Side-chain swaps in an antibody Fv designed against a FeoA domain protein

The target was a FeoA domain protein, or possibly one domain of it, from a family associated with bacterial ferrous iron uptake. Its site combined a stretch of strand with neighbouring helices.

Target sequence: MPLTLLKPGEVRKIVAIRGNDSVIQHLRDLGFIEGTEIRVISHVNGNLIIDIKGTRLALESSLANRIFV

Starting Fv: VH: QVQLQESGPGLVKPSETLSLTCTVSGYSITDGGAQGWIRQPPGKGLEWIGSILNKDKTWYNPSLKTRVTISVDTSKNQFSLKLSSVTAADTAVYYCARGQIRLVLSDDPIRAWFDIWGQGTMVTVSS VL: QSALTQPPSASGSPGQSVTISCTGTSSDVGRINYASWYQQHPGKAPKLMIYEDSKRASGVPDRFSGSKSGNTASLTVSGLQAEDEADYYCSSRASLLSFVFGGGTKLTVL

Structure prediction before any mutation:
Amino acid sequence: MPLTLLKPGEVRKIVAIRGNDSVIQHLRDLGFIEGTEIRVISHVNGNLIIDIKGTRLALESSLANRIFV
Amino acid sequence: QVQLQESGPGLVKPSETLSLTCTVSGYSITDGGAQGWIRQPPGKGLEWIGSILNKDKTWYNPSLKTRVTISVDTSKNQFSLKLSSVTAADTAVYYCARGQIRLVLSDDPIRAWFDIWGQGTMVTVSS
Amino acid sequence: QSALTQPPSASGSPGQSVTISCTGTSSDVGRINYASWYQQHPGKAPKLMIYEDSKRASGVPDRFSGSKSGNTASLTVSGLQAEDEADYYCSSRASLLSFVFGGGTKLTVL
């Protein structure tokens, strides 16, 4: 399911990322790899605040919809 | 109340290793995205030294890459800079900074900036 | 990495507007990727003013605005005040989490 459907506090593993090769490569270079745990911290103004590998990042909701968990 | 504070020796001899620590307070280092080091020689501009993400992913200024190591100690809420084989050209104010990251749906999805900076610490390289 | 070129100085009278430019050195290699702007008063640490080309950092007055057109980012300070006298640096993300800073612009309020 898309990452945007997780509630704050939920943790899931990444199963797929969909997008063009540039998007996928950039995300993989930052540690968005299948099997990696991702925690949703909050939903704020069209962004998801997430925690991945002990790092807090903001994801635009349109991008988060391309990350499947 | 969020604060970054540089610490380390203010004077380093040529050919030795410059070693600085940034102590983070008011938040967990894991909540701040990336961590960076930036320096400024007296009367000159800002120079990015390097960034670290996830304790193990690093990027360094190509002009310094062979001499720089950045590391994180999450248990102490600190990150560190080591710069080996220093010369007078390495005399500068050294800043640590928190890097924020936002990822968007675009061909270049990464947006990043330094939102909180330490006060800076002067390091002089002199015989 | 590409250098970012800023004018070394800029000036304006109180109440006027001043625009500081930041241009990449090459259209392909020196492409600006989401410009940021930092203000630095003498003896102080840099302070983030603008990020993602045009977004103001928290607590920054709306008289500070940013834009980007082509390979040039611009910082505009309207309604100049004495406290705006400072050095201003642009920065761009280069590759992943690599960064480049411009040479800086000293803004003088006349």
């Amino acid at each position: 399911m898309p990452l945007t459907l997780l509630k704050p506090g939920e943790v899931r593993k990444i199963v797929a990322i969909r997008g063009n090769d540039s998007v996928i490569q950039h995300l993989r270079d930052l540690g968005f790899i299948e099997g990696t745990e991702i925690r949703v911290i909050s939903h704020v103004n069209g962004n998801l605040i997430i925690d991945i590998k002990g790092t807090r990042l903001a994801l635009e909701s349109s991008l988060a919809n391309r990350i499947f968990v | 109340q969020v604060q970054l504070q540089e610490s380390g020796p203010g004077l380093v001899k040529p050919s030795e290793t410059l070693s600085l620590t940034c102590t983070v307070s008011g938040y967990s280092i894991t909540d701040g995205g990336a961590q960076g080091w930036i320096r400024q020689p007296p009367g000159k501009g800002l120079e990015w030294i390097g960034s670290i993400l996830n304790k193990d992913k690093t990027w360094y200024n190509p002009s310094l890459k062979t001499r720089v190591t950045i590391s994180v100690d999450t248990s102490k809420n600190q990150f560190s800079l080591k710069l080996s084989s220093v010369t007078a050209a390495d005399t500068a104010v050294y800043y640590c900074a928190r890097g924020q990251i936002r990822l968007v749906l675009s061909d270049d999805p990464i947006r990043a900036w330094f939102d909180i900076w330490g006060q800076g610490t002067m390091v002089t390289v002199s015989s | 990495q590409s250098a970012l070129t800023q004018p070394p100085s800029a000036s304006g009278s109180p109440g006027q507007s001043v625009t500081i430019s930041c241009t990449g050195t090459s259209s392909d290699v020196g492409r600006i990727n989401y410009a940021s702007w930092y203000q630095q008063h003498p003896g102080k640490a840099p302070k983030l003013m603008i990020y993602e080309d045009s977004k103001r950092a928290s607590g920054v007055p709306d008289r500070f605005s940013g834009s980007k057109s082509g390979n040039t980012a611009s910082l505009t300070v309207s309604g100049l005040q004495a406290e705006d006298e400072a050095d201003y640096y642009c920065s761009s993300r280069a590759s992943l989490l690599s960064f480049v800073f411009g040479g800086g612009t000293k803004l003088t309020v006349l």

All structures and binding effects described here were computed, and none was measured. Binder residues carry H: or L: for the heavy or light chain, and target residues have no prefix. Numbering is sequential along each chain. Each trial started from the running best, and swaps were carried forward only where stated.

Trial 1. The swaps were I to P at position H:101 and L to D at position L:97. H:I101, in CDR-H3, lay against L57 and shared a backbone hydrogen bond with A58, while L:L97 grazed L30. The prediction was that the pair greatly weakened binding. No reliable bound structure emerged. Proline lacks an amide hydrogen and may have spoiled the backbone pairing, though the aspartate could also have contributed.

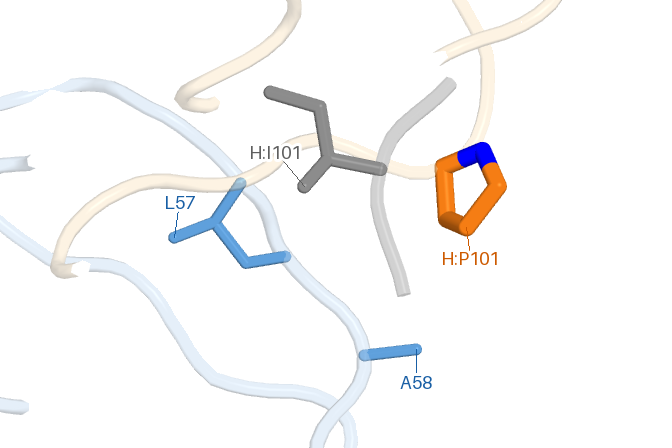
I to P at position H:101, overlaid on the earlier pose near L57 and A58, with the old side chain gray, the new one orange and target residues blue. In every panel, a dashed line is a polar contact in that particular model; the discussion ignores those that don't recur across predictions.

Trial 2. This trial combined T to A at position H:30 with L to M at position H:103. H:T30 skimmed G54, T55 and R56, and H:L103 nestled among L30, F32 and L59. With these swaps, the modelled interaction was undermined. Methionine kept the backbone bonds to A58 and E60 but left F32 for H26, L27 and L63, while H:D107 lost its bonds to N20 and S22. The longer side chain may have shifted the loop, but its effect was not isolated.

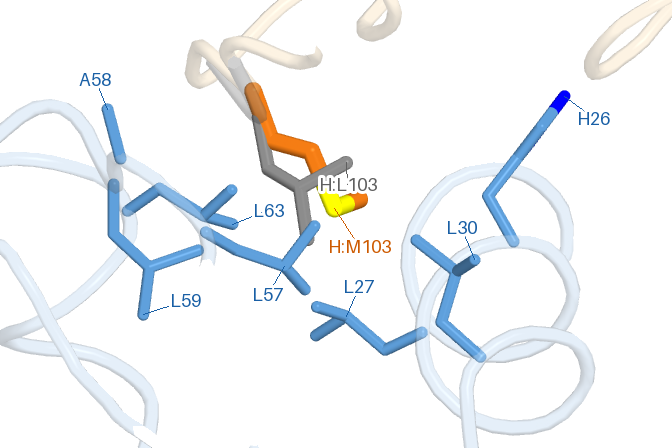
L to M at position H:103, with H26, L27, L30, L59 and L63 among the target residues drawn.

Trial 3. The swaps were I to F at position H:101, which met L57 and A58, and P to L at position H:109, which rested on H26. The computed call was much weaker binding than the running best. H:L109 reached further, to L27 and L63, but H:F101 lacked the backbone bond to A58, and H:D31 lost its salt bridge to R56. The added bulk probably displaced the binder from the strand.

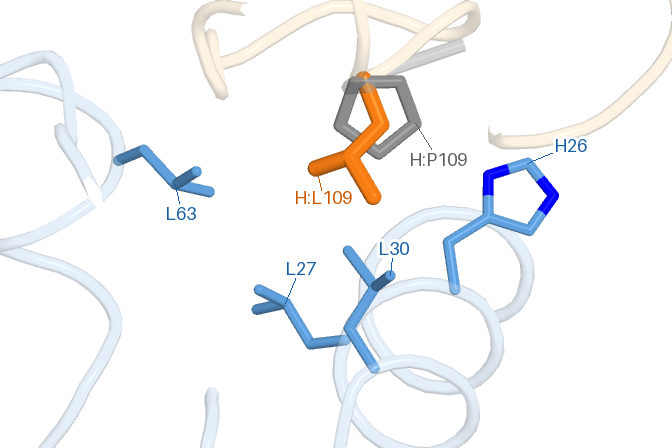
P to L at position H:109, beside H26, L27, L30 and L63.

Trial 4. D to S at position H:31 came with V to I at position H:104. The aspartate formed a salt bridge with R56, and the valine leaned on E60. The pair rendered the binder more potent in predicted binding and was carried forward. H:S31 only brushed G54 and R56, while H:I104 stayed on E60. The salt bridge was apparently dispensable, although neither swap could be credited alone.

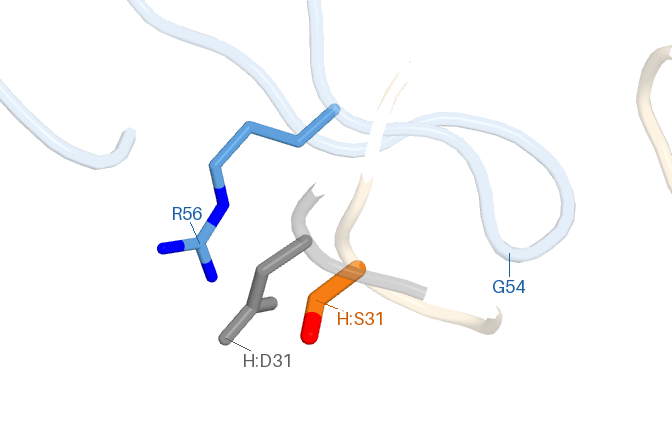
D to S at position H:31, beside G54 and R56.

Trial 5. The swaps were S to Y at position H:106, which grazed V23, and P to E at position H:109, which met H26. Against the target, the variant was predicted to perform far worse than the running best. It could not be placed reliably. Losing the rigid proline or adding a bulky tyrosine may have unsettled the loop.

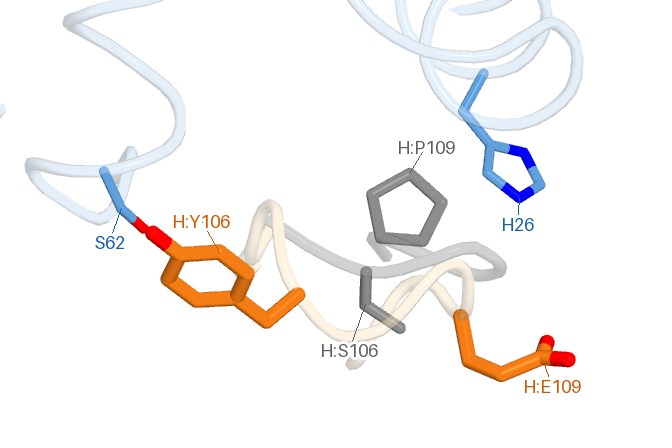
P to E at position H:109 and S to Y at position H:106, with H26 and S62.

Trial 6. T to S at position H:30 accompanied I to T at position H:104. H:T30 lightly touched G54 and T55, and H:I104 lay against E60. The variant's modelled grip was much looser than before. H:S30 had no lasting contact and H:T104 still met E60, so the contacts did not explain so large a loss.

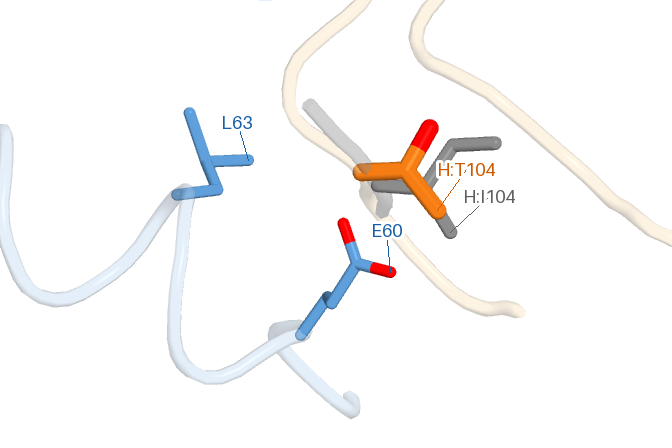
I to T at position H:104, beside E60 and L63.

Trial 7. The single swap was R to T at position H:102, where arginine hydrogen-bonded to N47 and pressed against A58. It was expected to weaken binding greatly. Threonine hardly reached A58, and backbone bonds disappeared from H:G32 to R56, H:I101 to A58 and H:L105 to E60. The long, polar arginine probably helped hold the loop along the strand.

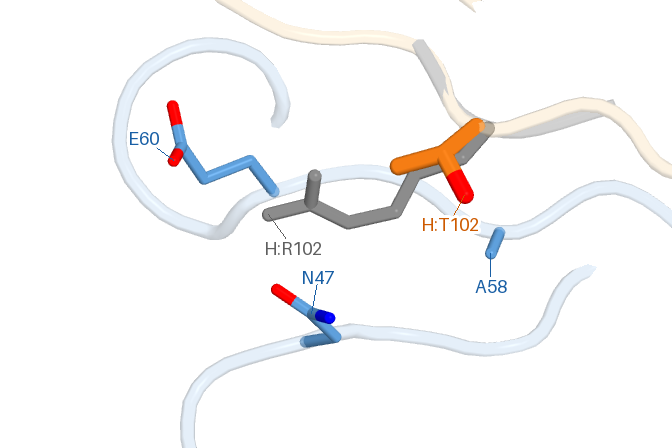
R to T at position H:102, with N47, A58 and E60.

Trial 8. The swap was G to I at position H:99, a CDR-H3 residue with no persistent target contact. Due to this swap, the predicted interaction was reinforced, and the variant became the running best. Isoleucine made no steady contact either, and the H:G32 backbone bond to R56 was lost. The contacts left the gain unexplained, though replacing a flexible glycine may have steadied the base of the loop.

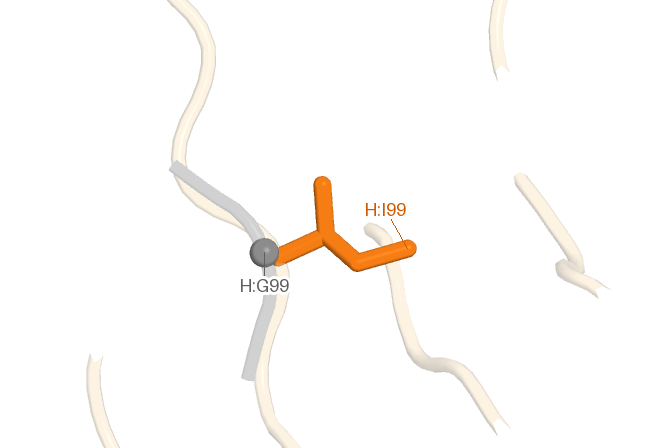
G to I at position H:99, with no target residue near enough to draw.

Trial 9. T to S at position H:30 was tried alone, with the threonine now making no steady target contact. The computed call was binding far below the running best. Serine skimmed G54 and T55, and H:L103 lost touch with L57. These small shifts offered no clear cause, but the result suggested that this swap could account for much of the loss in trial 6.

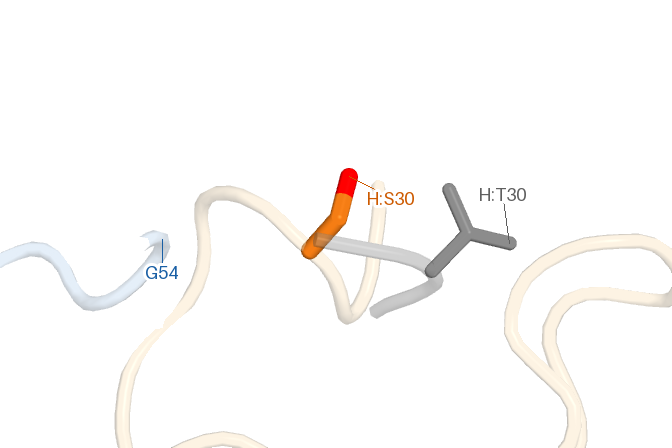
T to S at position H:30, beside G54.

Trial 10. The swaps were R to W at position H:102 and L to M at position H:105. H:R102 engaged N47 and A58, while H:L105 sat against S62, L63 and R66 with its backbone bonded to E60. The pair left the binder far less potent in modelled binding. Methionine kept the leucine's contacts, whereas tryptophan retained A58 but lost N47. Together with trial 7, this hinted that the hydrogen bond to N47 mattered.

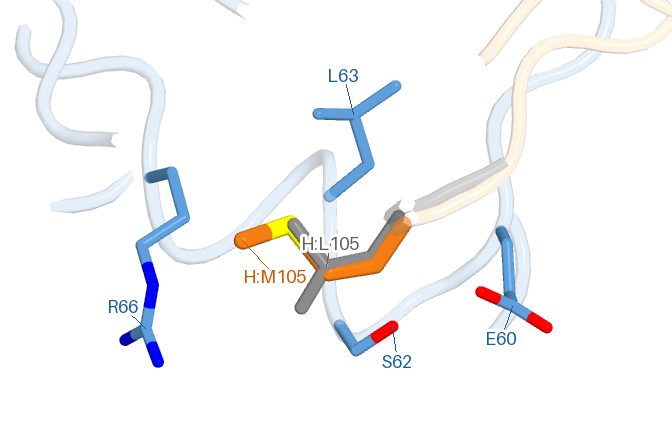
L to M at position H:105, with E60, S62, L63 and R66.

Trial 11. In CDR-H2, L to I at position H:53 came with N to H at position H:54. The leucine touched L30 and T55, and the asparagine hydrogen-bonded to T55. The variant was predicted to perform better against the target than the running best, and replaced it. H:I53 kept T55. H:H54 lay against I52, K53 and T55, hydrogen-bonding to T55 and the backbones of L30, I52 and K53. H:G32 regained its bond to R56, and L:L97 settled onto L30. A ring able both to pack and to hydrogen-bond plausibly suited this exposed backbone, though the swaps were not separated.

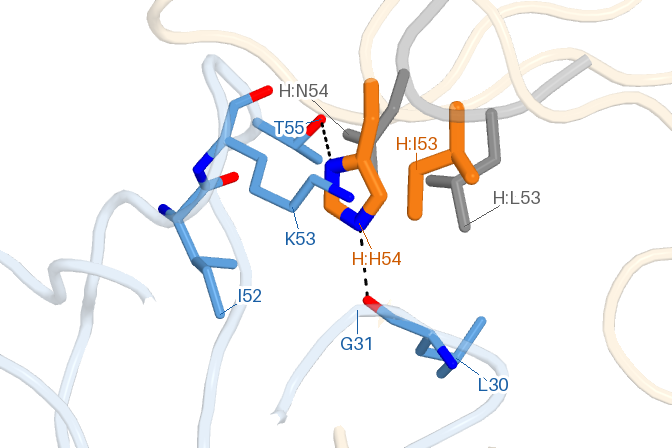
N to H at position H:54 and L to I at position H:53, with L30, G31, I52, K53 and T55.

Trial 12. The swap was A to P at position L:57, a CDR-L2 residue without steady target contact. The predicted grip was about as tight as before, and the running best stayed. Proline also remained clear of the target, which probably explained the indifference.

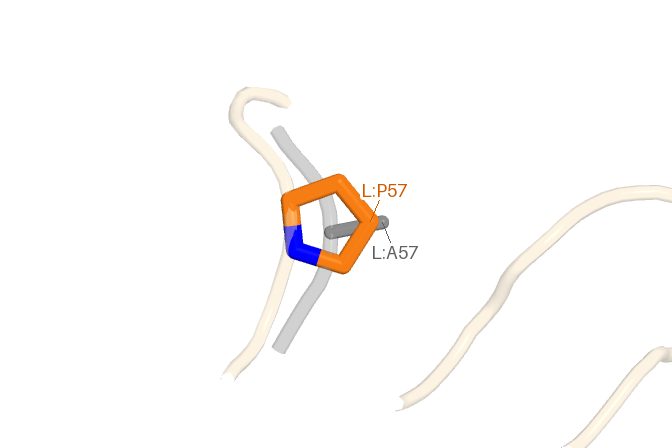
A to P at position L:57, with no target residue near enough to draw.

Trial 13. G to K at position H:32 accompanied D to A at position H:108. The glycine paired with the backbone of R56, and the aspartate grazed H26. The prediction was that these swaps sharply weakened binding. H:K32 merely brushed R56, H:A108 had no lasting contact, and H:H54 lost its bond to K53. There may have been too little room for lysine where the backbones met.

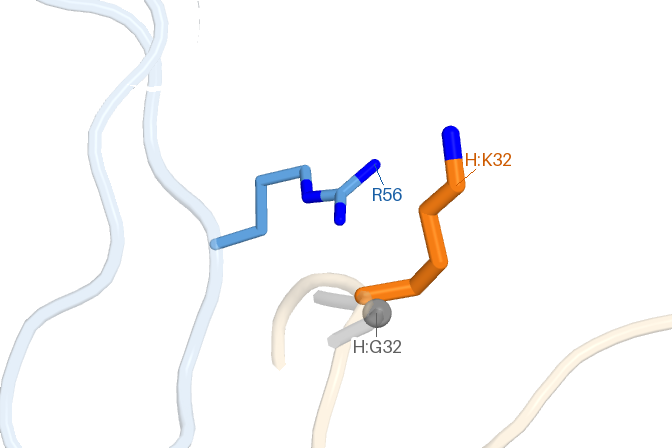
G to K at position H:32, beside R56.

Trial 14. The single swap was I to H at position H:101, where isoleucine covered L57 and paired with the backbone of A58. Due to this swap, the computed interaction was severely undermined. No dependable bound arrangement was found. As the proline and phenylalanine variants had also fared badly, the position seemed to favor a branched aliphatic side chain.

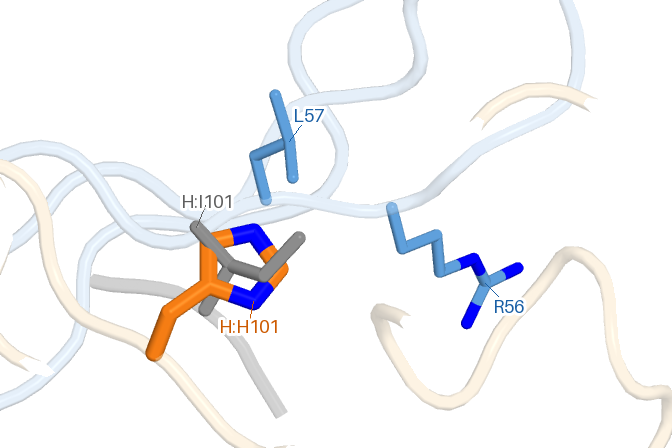
I to H at position H:101, with R56 and L57.

Trial 15. The swap was I to L at position H:110, which contacted H26 and L30. The computed call was weaker binding than the running best. Leucine kept only L30, and L:L97 lost its hold on that residue. Since the side chains are isomers, the location of the branch probably mattered.

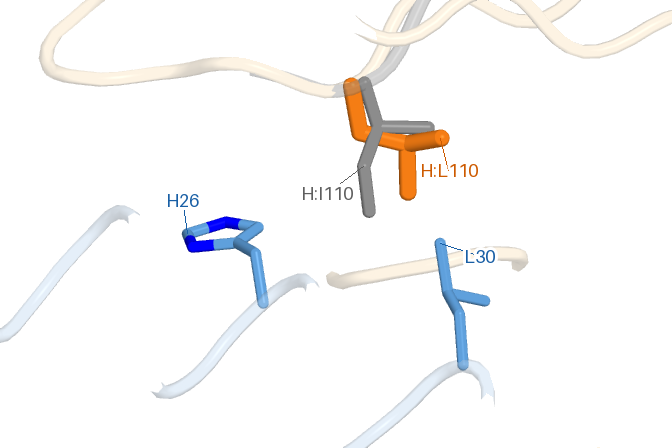
I to L at position H:110, beside H26 and L30.

Trial 16. L to K at position H:105 came with D to Y at position H:107. The leucine met E60, S62, L63 and R66, and the aspartate hydrogen-bonded to N20 and S22. The pair was predicted to render the binder far less potent. Lysine kept only S62, tyrosine just grazed V23, and backbone bonds to R56 and A58 were lost too. A positive charge near L63 and R66, and a large ring replacing a short hydrogen-bond acceptor, were both plausible causes.

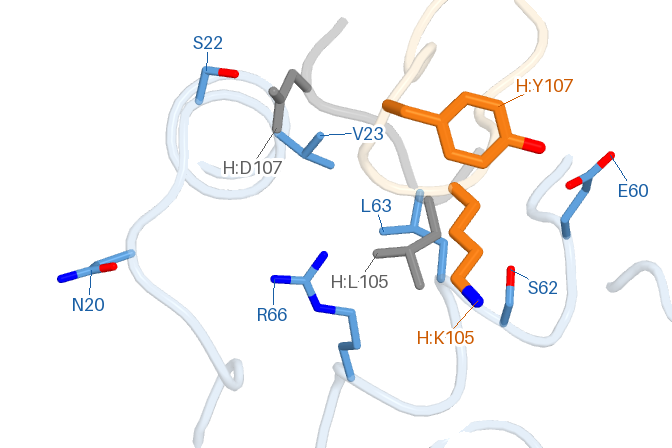
L to K at position H:105 and D to Y at position H:107, with N20, S22, V23, E60, S62, L63 and R66.

Trial 17. The swaps were T to L at position H:30, which skimmed G54 and T55, and S to R at position H:106, which skimmed V23. The modelled variant performed roughly on par with the running best and was not kept. Both new residues made the same faint contacts, suggesting room for larger side chains at these edges.

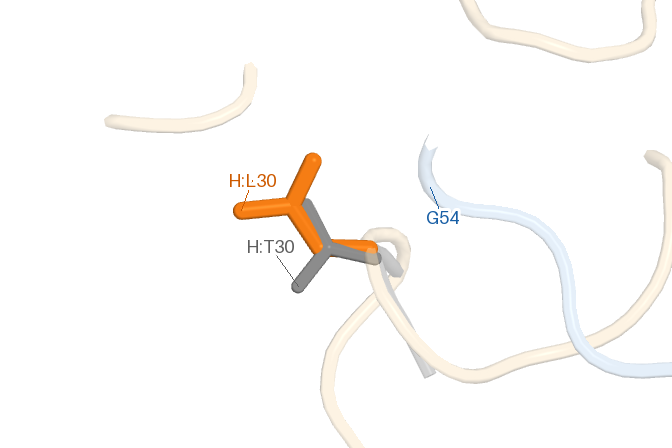
T to L at position H:30, beside G54.

Trial 18. S to G at position H:106 accompanied L to V at position L:97. The serine brushed V23, and the leucine rested on L30. The predicted grip was looser than before. Glycine still brushed V23, but valine scarcely reached L30, and H:H54 lost its bond to K53. Shorter reach or a more flexible loop could have been responsible.

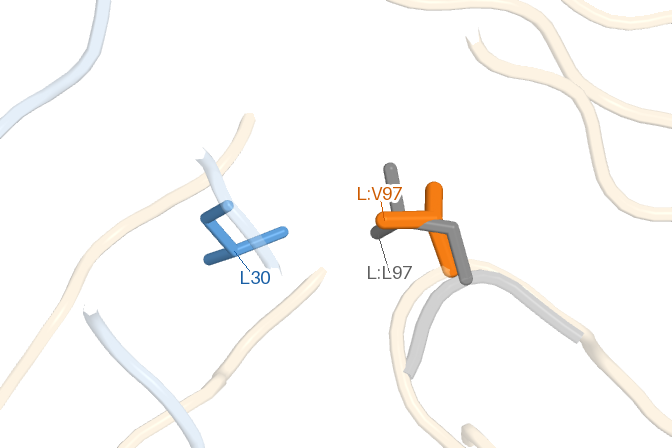
L to V at position L:97, beside L30.

The best design overall came from trial 11 and was predicted to bind far better than the start, with a confidently modelled interface. Its changed residues were H:S31, H:I53, H:H54, H:I99 and H:I104.

Final Fv: VH: QVQLQESGPGLVKPSETLSLTCTVSGYSITSGGAQGWIRQPPGKGLEWIGSIIHKDKTWYNPSLKTRVTISVDTSKNQFSLKLSSVTAADTAVYYCARIQIRLILSDDPIRAWFDIWGQGTMVTVSS VL: QSALTQPPSASGSPGQSVTISCTGTSSDVGRINYASWYQQHPGKAPKLMIYEDSKRASGVPDRFSGSKSGNTASLTVSGLQAEDEADYYCSSRASLLSFVFGGGTKLTVL

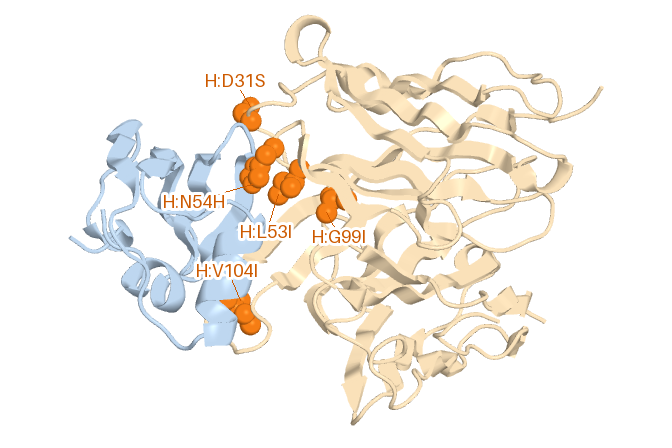
The whole final complex, with the target pale blue, the binder pale orange and side chains that differ from the start as orange spheres.

The predictions favored a CDR-H3 whose backbone paired with the target strand at A58 and E60, supported by branched aliphatic side chains: H:I101 on L57, H:L103 among L30, F32, L57 and L59, H:L105 by L63, and H:I110 across H26 and L30. The polar anchors were the long H:R102 at N47 and the short H:D107 at N20 and S22. H:P109 and L:L97 added contact with H26 and L30, and the small H:G32 paired with the backbone of R56. Isoleucine was favored at H:99, as were the pairs H:S31 with H:I104 and H:I53 with H:H54.

The predictions disfavored histidine at H:101, threonine at H:102, leucine at H:110 and serine at H:30, each tested alone. Paired swaps argued, less certainly, against other rings at H:101 and H:102, methionine at H:103, lysine at H:32 or H:105, and replacing H:D107, H:P109 or L:L97.